Side-chain swaps in an antibody Fv modelled against thioredoxin

The target was bacterial thioredoxin: MSDKIANLTNDTFKSTISSATPTLVDFWAPWCGPCKAIAPILEELATELDGKVKITKVNVDDNDAISAEYGIRAIPTMLLFKGGQLVEQFVGMQPKASLKEKLLAKI

The starting binder was an antibody Fv, numbered sequentially along each chain: VH: EVQLVQSGGDLVQPGGSLRLSCAVSGFTISKASMTWVRQAPGRGLEWVSLIYRGGFIYYADSVKGRFTISRDNSKNTLYLQMNSLRVEDTAVYYCARLDGDESLSTILDYWGQGTLVTVSS VL: DIQMTQSPSALSASVGDRVTITCQASQDVYLGVNWYQQKPGKAPKLLIYDSDKLQTGVPSRFSGGGSGTDFTFTISSLQPEDIATYYCHQDDFDPMTFGQGTKVELK

The predicted pose of the binder on its target:
Amino acid sequence: MSDKIANLTNDTFKSTISSATPTLVDFWAPWCGPCKAIAPILEELATELDGKVKITKVNVDDNDAISAEYGIRAIPTMLLFKGGQLVEQFVGMQPKASLKEKLLAKI
Amino acid sequence: EVQLVQSGGDLVQPGGSLRLSCAVSGFTISKASMTWVRQAPGRGLEWVSLIYRGGFIYYADSVKGRFTISRDNSKNTLYLQMNSLRVEDTAVYYCARLDGDESLSTILDYWGQGTLVTVSS
Amino acid sequence: DIQMTQSPSALSASVGDRVTITCQASQDVYLGVNWYQQKPGKAPKLLIYDSDKLQTGVPSRFSGGGSGTDFTFTISSLQPEDIATYYCHQDDFDPMTFGQGTKVELK
Repeated sequence: MSDKIANLTNDTFKSTISSATPTLVDFWAPWCGPCKAIAPILEELATELDGKVKITKVNVDDNDAISAEYGIRAIPTMLLFKGGQLVEQFVGMQPKASLKEKLLAKI
Repeated sequence: EVQLVQSGGDLVQPGGSLRLSCAVSGFTISKASMTWVRQAPGRGLEWVSLIYRGGFIYYADSVKGRFTISRDNSKNTLYLQMNSLRVEDTAVYYCARLDGDESLSTILDYWGQGTLVTVSS
Repeated sequence: DIQMTQSPSALSASVGDRVTITCQASQDVYLGVNWYQQKPGKAPKLLIYDSDKLQTGVPSRFSGGGSGTDFTFTISSLQPEDIATYYCHQDDFDPMTFGQGTKVELK
């Protein structure tokens, strides 16, 4: 588990996504195979995009209010925020190169 | 003891409908993730649909818009409603329980006995 | 979709023989693959999970291994009750997929 990827909860979500640094939020669960398969990709991107995009995660088992607020109906789903505003959504598994390219295009 | 008991298989004409049932015991279906996997005669296994314990539902592209997975928590039963059936839907349909808590990958640790659906004019 | 290609599609072997089946994924599988046994007229049964872990109650003559795109399944000493079709399975990427199967028969 990487120290670079913060686990957000109901208490920390709003303040985190309000940051000036663009913030990617990965909605996942421990029982979701594809969610766990993307985790190493996100850890690599957290290192490569340090200072450009903050990469975080929300466990939907523990934080159903957040997933309900944003209408999360599939996991993994990633939401990109800039200054508290949702600017992009990525649904399903994303190859690393594709995800990196898309994130860089939106910051 | 975990058991998955299936019913509802039949011979239907193309365009018809059928509901498959999978009654479970030994665990509470509302706290479990469940899937349907089918096997056409003489063919391999093909995933059809799943419902995770968090209520997330997924379908194979070949069945989207025609099939609906659901569960009835009071009856501890999983369902697959199949509409607009096609000849290529002919298969033995299995229900299975998903687990990912004790494994890295998703596994199908308990399976029902299978039920045959034949779509033929 | 990730394609899982098993080799061979069928084999004949004698009681006591060592049997090896391979499974090749069309792209890297990070969490590993699972192996199921299906006897004629029966539902599949999980034997090996996460590439090399033996499911409870499965005889030790069954084993698995591999990583990346190349995975193996081995029966160290074939028994008459091992006559079945064997399937590999991944769920790193939606949709989950199975290999086409390998039919094992007595010579």

All structures and changes in binding described here came from computation, and none was measured.

The first trial combined heavy-chain Y58W/L104E with light-chain D92F. Y58 had rested on target A74 and hydrogen-bonded to the backbone of target I75, the backbone of L104 had bonded to target K36, and D92 had lain against target A37. The variant was predicted to bind less strongly than the starting design, which remained the running best. The variant could not be placed reliably on the target. Losing the Y58 hydroxyl may have cost a hydrogen bond, but no single swap could be blamed.

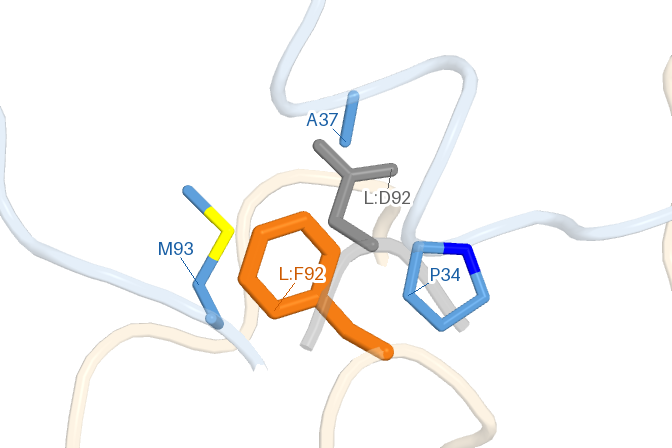
Light-chain D92F near target P34, A37 and M93, with the old side chain in gray, the new one in orange and target residues in blue. Here and below, any dashes link polar atoms that lie close in one sampled model; the text goes by what most predictions agree on, which may be fewer bonds.

The second trial, heavy-chain Y52F, removed the hydroxyl from a CDR-H2 ring that lay against target W31. The binder's predicted hold on the target was weaker, and the swap was dropped. No dependable pose emerged, but since phenylalanine keeps the ring, the hydroxyl itself seemed to matter, perhaps in positioning the side chain.

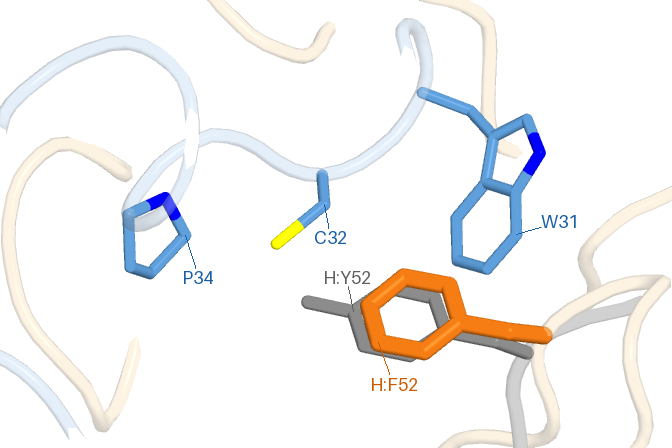
Heavy-chain Y52F beside target W31, C32 and P34.

The third trial made light-chain D94P in CDR-L3, where the aspartate touched target P34. The computed effect on binding was favorable, and the variant became the running best. The new proline met the same target residue. A nonpolar ring plausibly suited target P34 better than a charged carboxylate, and it may also have stiffened the loop.

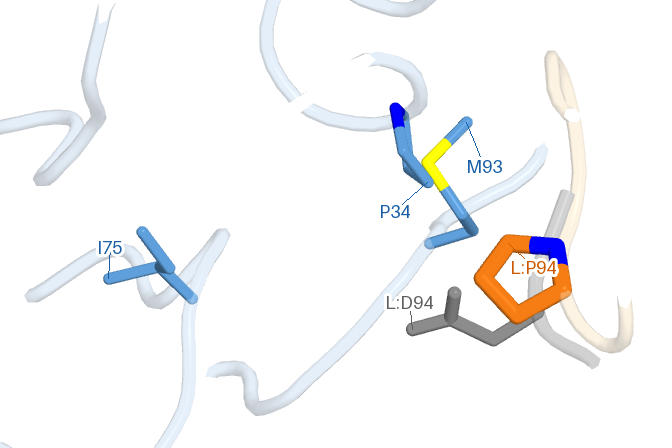
Light-chain D94P with target P34, I75 and M93.

In the fourth trial, light-chain L31E replaced a CDR-L1 leucine that sat against G33, K36 and A37 on a target helix. The prediction was a large regression from the running best, and the binding geometry became uncertain. Although target K36 offered a positive charge nearby, the leucine had probably covered a largely nonpolar surface, where a carboxylate would shed water at a high cost.

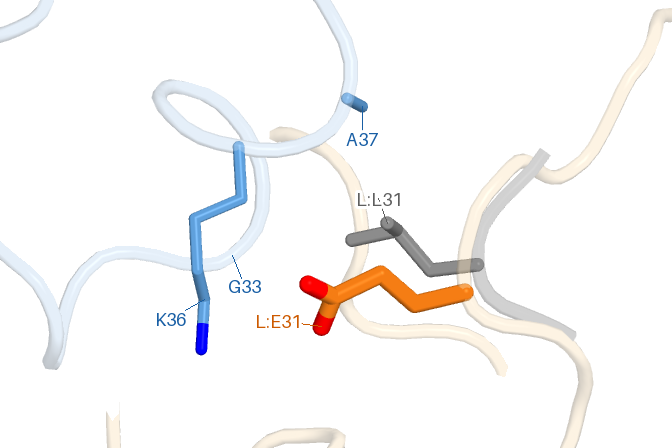
Light-chain L31E, laid onto the earlier design's pose, with target G33, K36 and A37.

The fifth trial, heavy-chain Y52E, put an acidic side chain in place of the tyrosine next to target W31. Modelled binding fell far below that of the running best. The new contacts could not be assigned, but glutamate lacks the broad aromatic face that suits a tryptophan, which may explain why this loss was steeper than with phenylalanine.

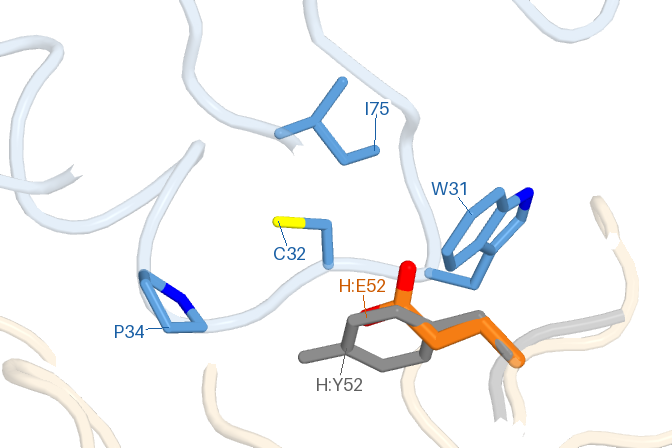
Heavy-chain Y52E among target W31, C32, P34 and I75.

The sixth trial introduced light-chain D91Y at another CDR-L3 aspartate in contact with target P34. It was predicted to be a setback, and the aspartate was retained. The model gave no trustworthy arrangement of the complex, so crowding by the larger ring was only one possible cause.

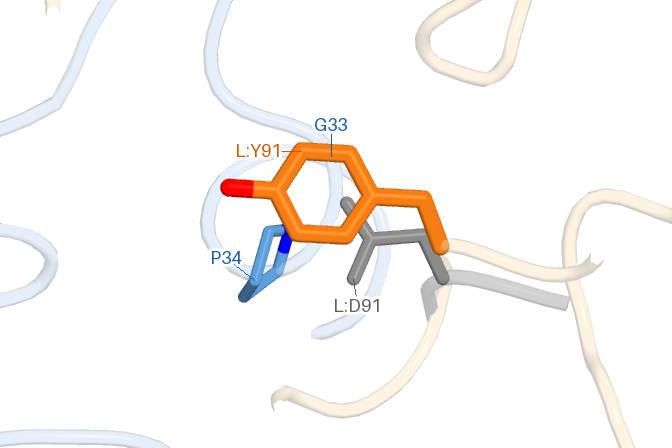
Light-chain D91Y near target G33 and P34.

The seventh trial, light-chain D91I, exchanged that same neighbor of target P34 for a branched hydrocarbon. This variant was expected to bind much less strongly than the running best, and its position on the target was likewise unresolved. With both replacements disfavored, the aspartate's small size or polarity may have supported the local loop structure.

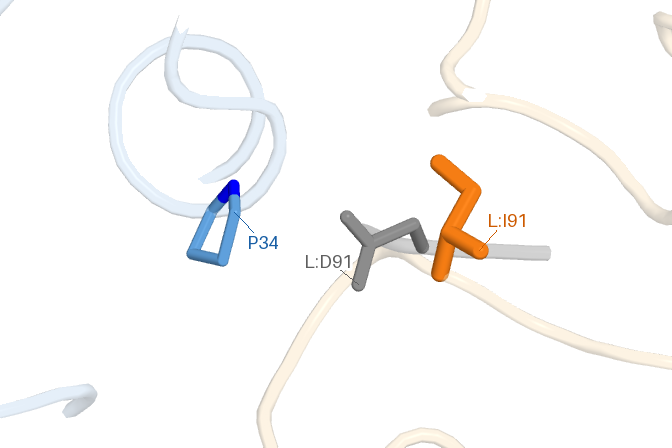
Light-chain D91I next to target P34.

The eighth trial joined heavy-chain S33N/L104R to light-chain D92A. S33 had made no lasting contact with the target, L104 had bonded through its backbone to target K36, and D92 had leaned on target A37. The binder's expected hold was stronger, and all three swaps passed into the running best. N33 now reached target W31, R104 kept the backbone bond, and A92 only grazed target G33, P34, A37 and M93. Elsewhere, heavy-chain Y52 gained contact with target C32, while target K36 traded its bonds to the backbones of heavy-chain G100 and S103 for bonds to heavy-chain T106 and the D101 backbone. Fuller enclosure of target W31 was a plausible benefit, although the three contributions could not be separated.

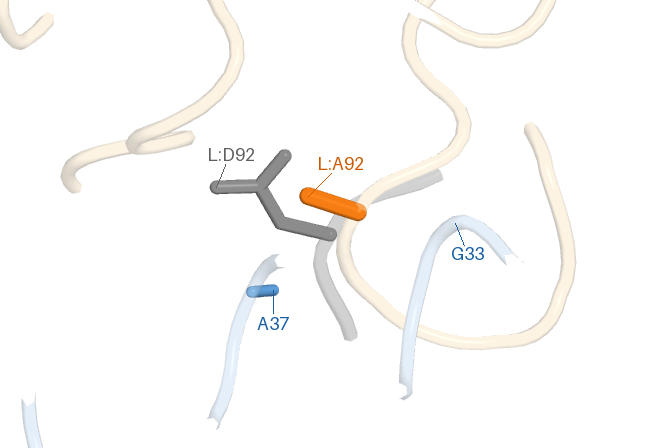
Light-chain D92A with target G33 and A37.

The ninth trial made light-chain Y30I in CDR-L1, where the tyrosine only brushed target A37. The predicted effect on binding was favorable, and the swap was carried forward. Isoleucine settled against target A37, suggesting that a compact aliphatic group fitted the alanine's methyl better than a long, flat ring.

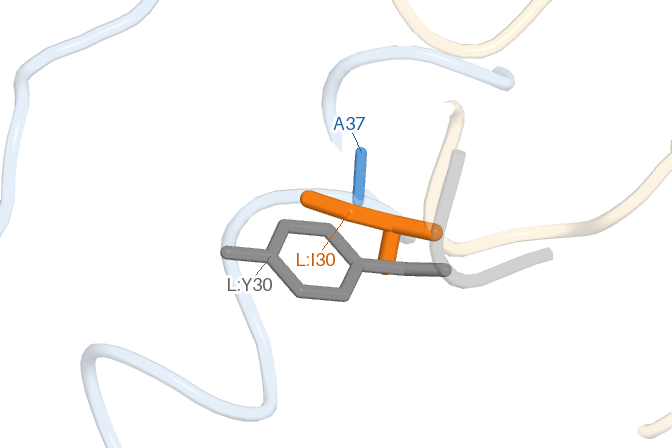
Light-chain Y30I beside target A37.

In the tenth trial, heavy-chain G100L added a side chain to a CDR-H3 glycine that lightly touched target P30, W31 and K36. The computed result was a severe regression from the running best, with no well-defined binding mode. There may have been no room for leucine, or the loop may have needed a backbone conformation that glycine adopts more easily.

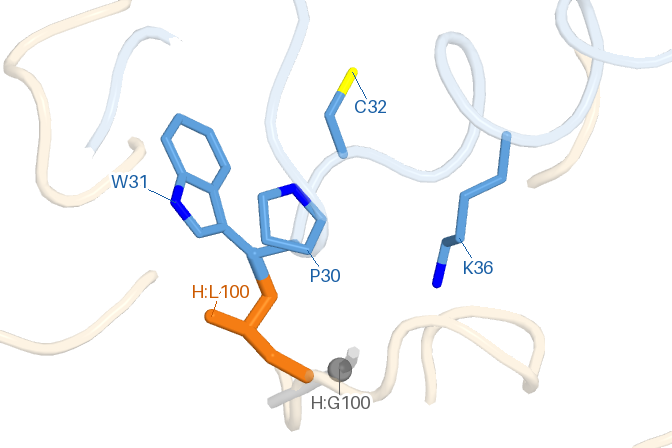
Heavy-chain G100L among target P30, W31, C32 and K36.

The eleventh trial, heavy-chain I107Y, altered a CDR-H3 residue with no persistent target contact. Predicted binding rose, and the variant became the running best. The tyrosine also stayed clear of the target, but other contacts shifted. The backbones of heavy-chain G100 and S103 regained their bonds to target K36, while heavy-chain D101 lost its own and came against target W31. Packing between heavy-chain R53 and target D61 was lost, as was that between heavy-chain E102 and target W28. An indirect effect on loop shape was possible, though the contacts alone did not explain the gain.

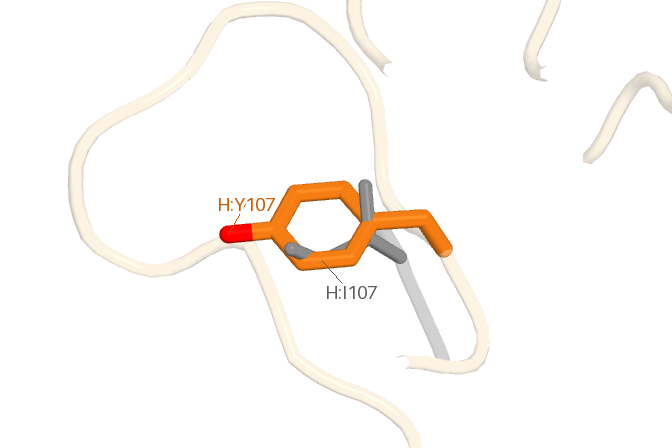
Heavy-chain I107Y, with no target residue close enough to be drawn.

The twelfth trial, heavy-chain D101S, shortened the aspartate that now lay against target W31. It was modelled as an improvement and was adopted. Serine made only glancing contact with target P30 and W31, so the benefit probably came from something other than packing, such as removing a charge from beside the indole ring.

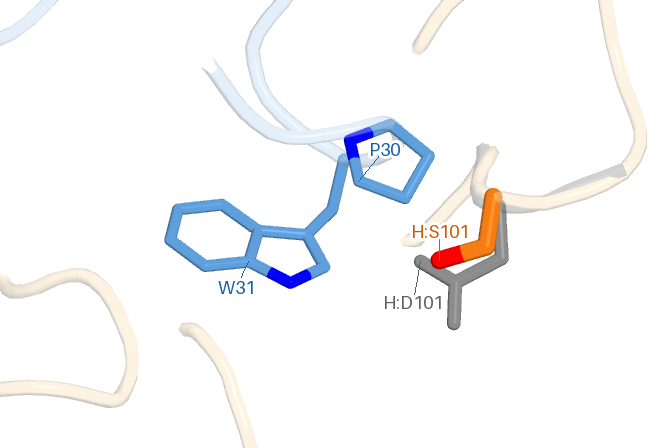
Heavy-chain D101S near target P30 and W31.

The thirteenth trial made heavy-chain Y52T at a tyrosine that by then touched target W31, C32 and I75. The variant was predicted to bind far less strongly than the running best. Of those three target residues, threonine reached only W31. Together with the phenylalanine and glutamate variants, this suggested that the large aromatic ring mattered most and that its hydroxyl added something further.

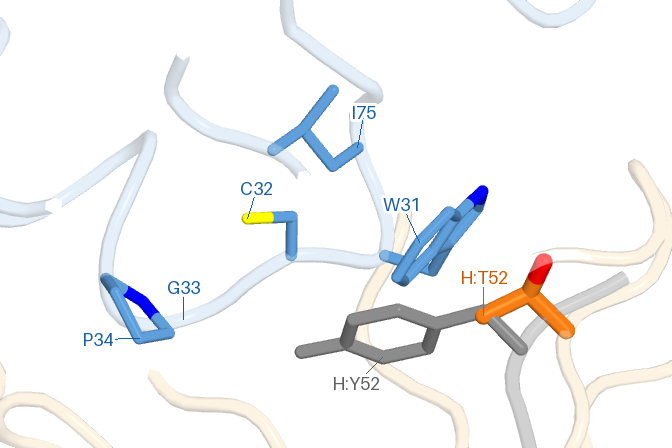
Heavy-chain Y52T with target W31, C32, G33, P34 and I75.

In the fourteenth trial, heavy-chain T106M replaced a CDR-H3 threonine that rested on target W31 and G33. The binder's modelled hold was weaker, and threonine stayed. Methionine still met target W31 but contacted target K36 instead of G33. The short, branched threonine may have fitted more closely over the backbone exposed at that glycine than a long, flexible chain could.

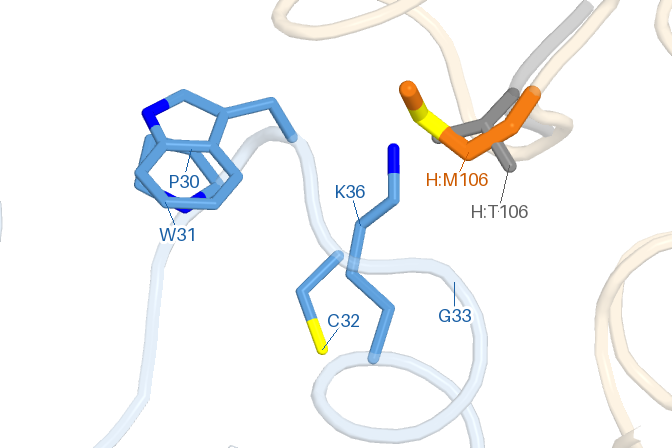
Heavy-chain T106M among target P30, W31, C32, G33 and K36.

The fifteenth trial, light-chain L31W, enlarged the leucine lying across target G33, K36 and A37. The predicted effect on binding was strongly unfavorable, and the swap was discarded. Tryptophan hydrogen-bonded to the backbone of target K36 and pressed against target K36 and P40, but no longer covered G33 or A37. The new contacts apparently did not compensate for a close nonpolar fit along the helix, consistent with the earlier glutamate result.

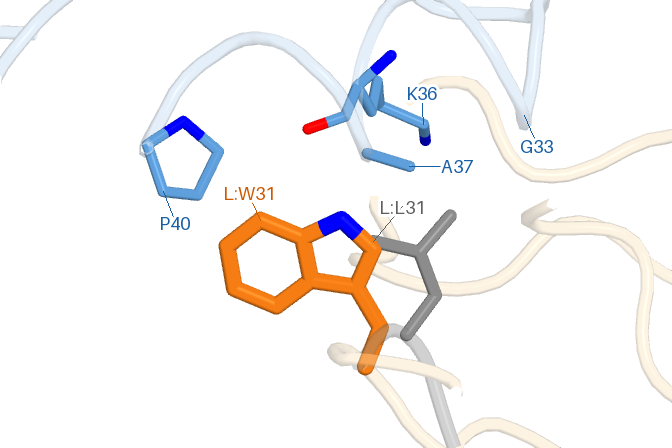
Light-chain L31W with target G33, K36, A37 and P40.

The best design overall was the one from the twelfth trial, carrying heavy-chain S33N/D101S/L104R/I107Y and light-chain Y30I/D92A/D94P. It was predicted to bind far better than the starting design, and its interface was modelled with confidence.

Its sequence was: VH: EVQLVQSGGDLVQPGGSLRLSCAVSGFTISKANMTWVRQAPGRGLEWVSLIYRGGFIYYADSVKGRFTISRDNSKNTLYLQMNSLRVEDTAVYYCARLDGSESRSTYLDYWGQGTLVTVSS VL: DIQMTQSPSALSASVGDRVTITCQASQDVILGVNWYQQKPGKAPKLLIYDSDKLQTGVPSRFSGGGSGTDFTFTISSLQPEDIATYYCHQDAFPPMTFGQGTKVELK

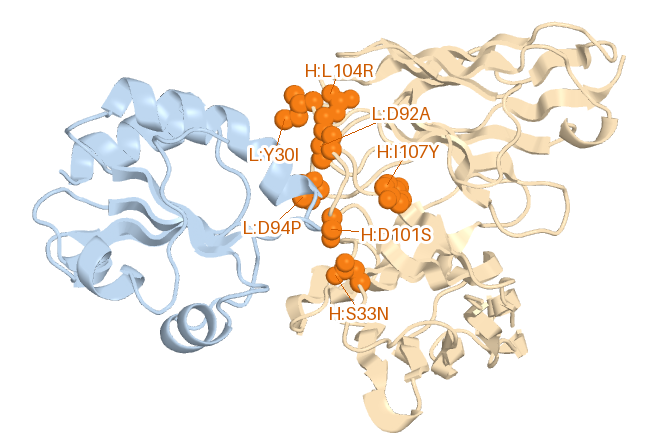
The whole final complex, with the target in pale blue, the binder in pale orange and the side chains that differ from the start as orange spheres.

The predictions favored a binder whose heavy chain surrounded target W31, here with N33, Y52, R53, F56 and T106. Tyrosine was preferred to every alternative tried at heavy-chain 52, and threonine to methionine at 106. Heavy-chain F56 also spread over target V60 and I72 to I75, R53 formed a salt bridge with target D61, and Y58 bonded to the backbone of target I75, although none of these three was varied alone. In CDR-H3, where the G100 and S103 backbones held target K36, the models favored glycine at 100, a small neutral residue at 101 and, away from the target, tyrosine at 107.

On the light chain, the predictions favored moderately sized nonpolar side chains along the target helix: isoleucine at 30 against A37, leucine at 31 across G33, K36 and A37, and proline at 94 against P34. Light-chain F93 and P94 also covered target M93. That preference did not extend to light-chain 91, where aspartate outperformed both larger, less polar replacements. The changes most strongly disfavored were an acidic or very bulky residue at light-chain 31, isoleucine at light-chain 91, leucine at heavy-chain 100 and loss of the aromatic ring at heavy-chain 52.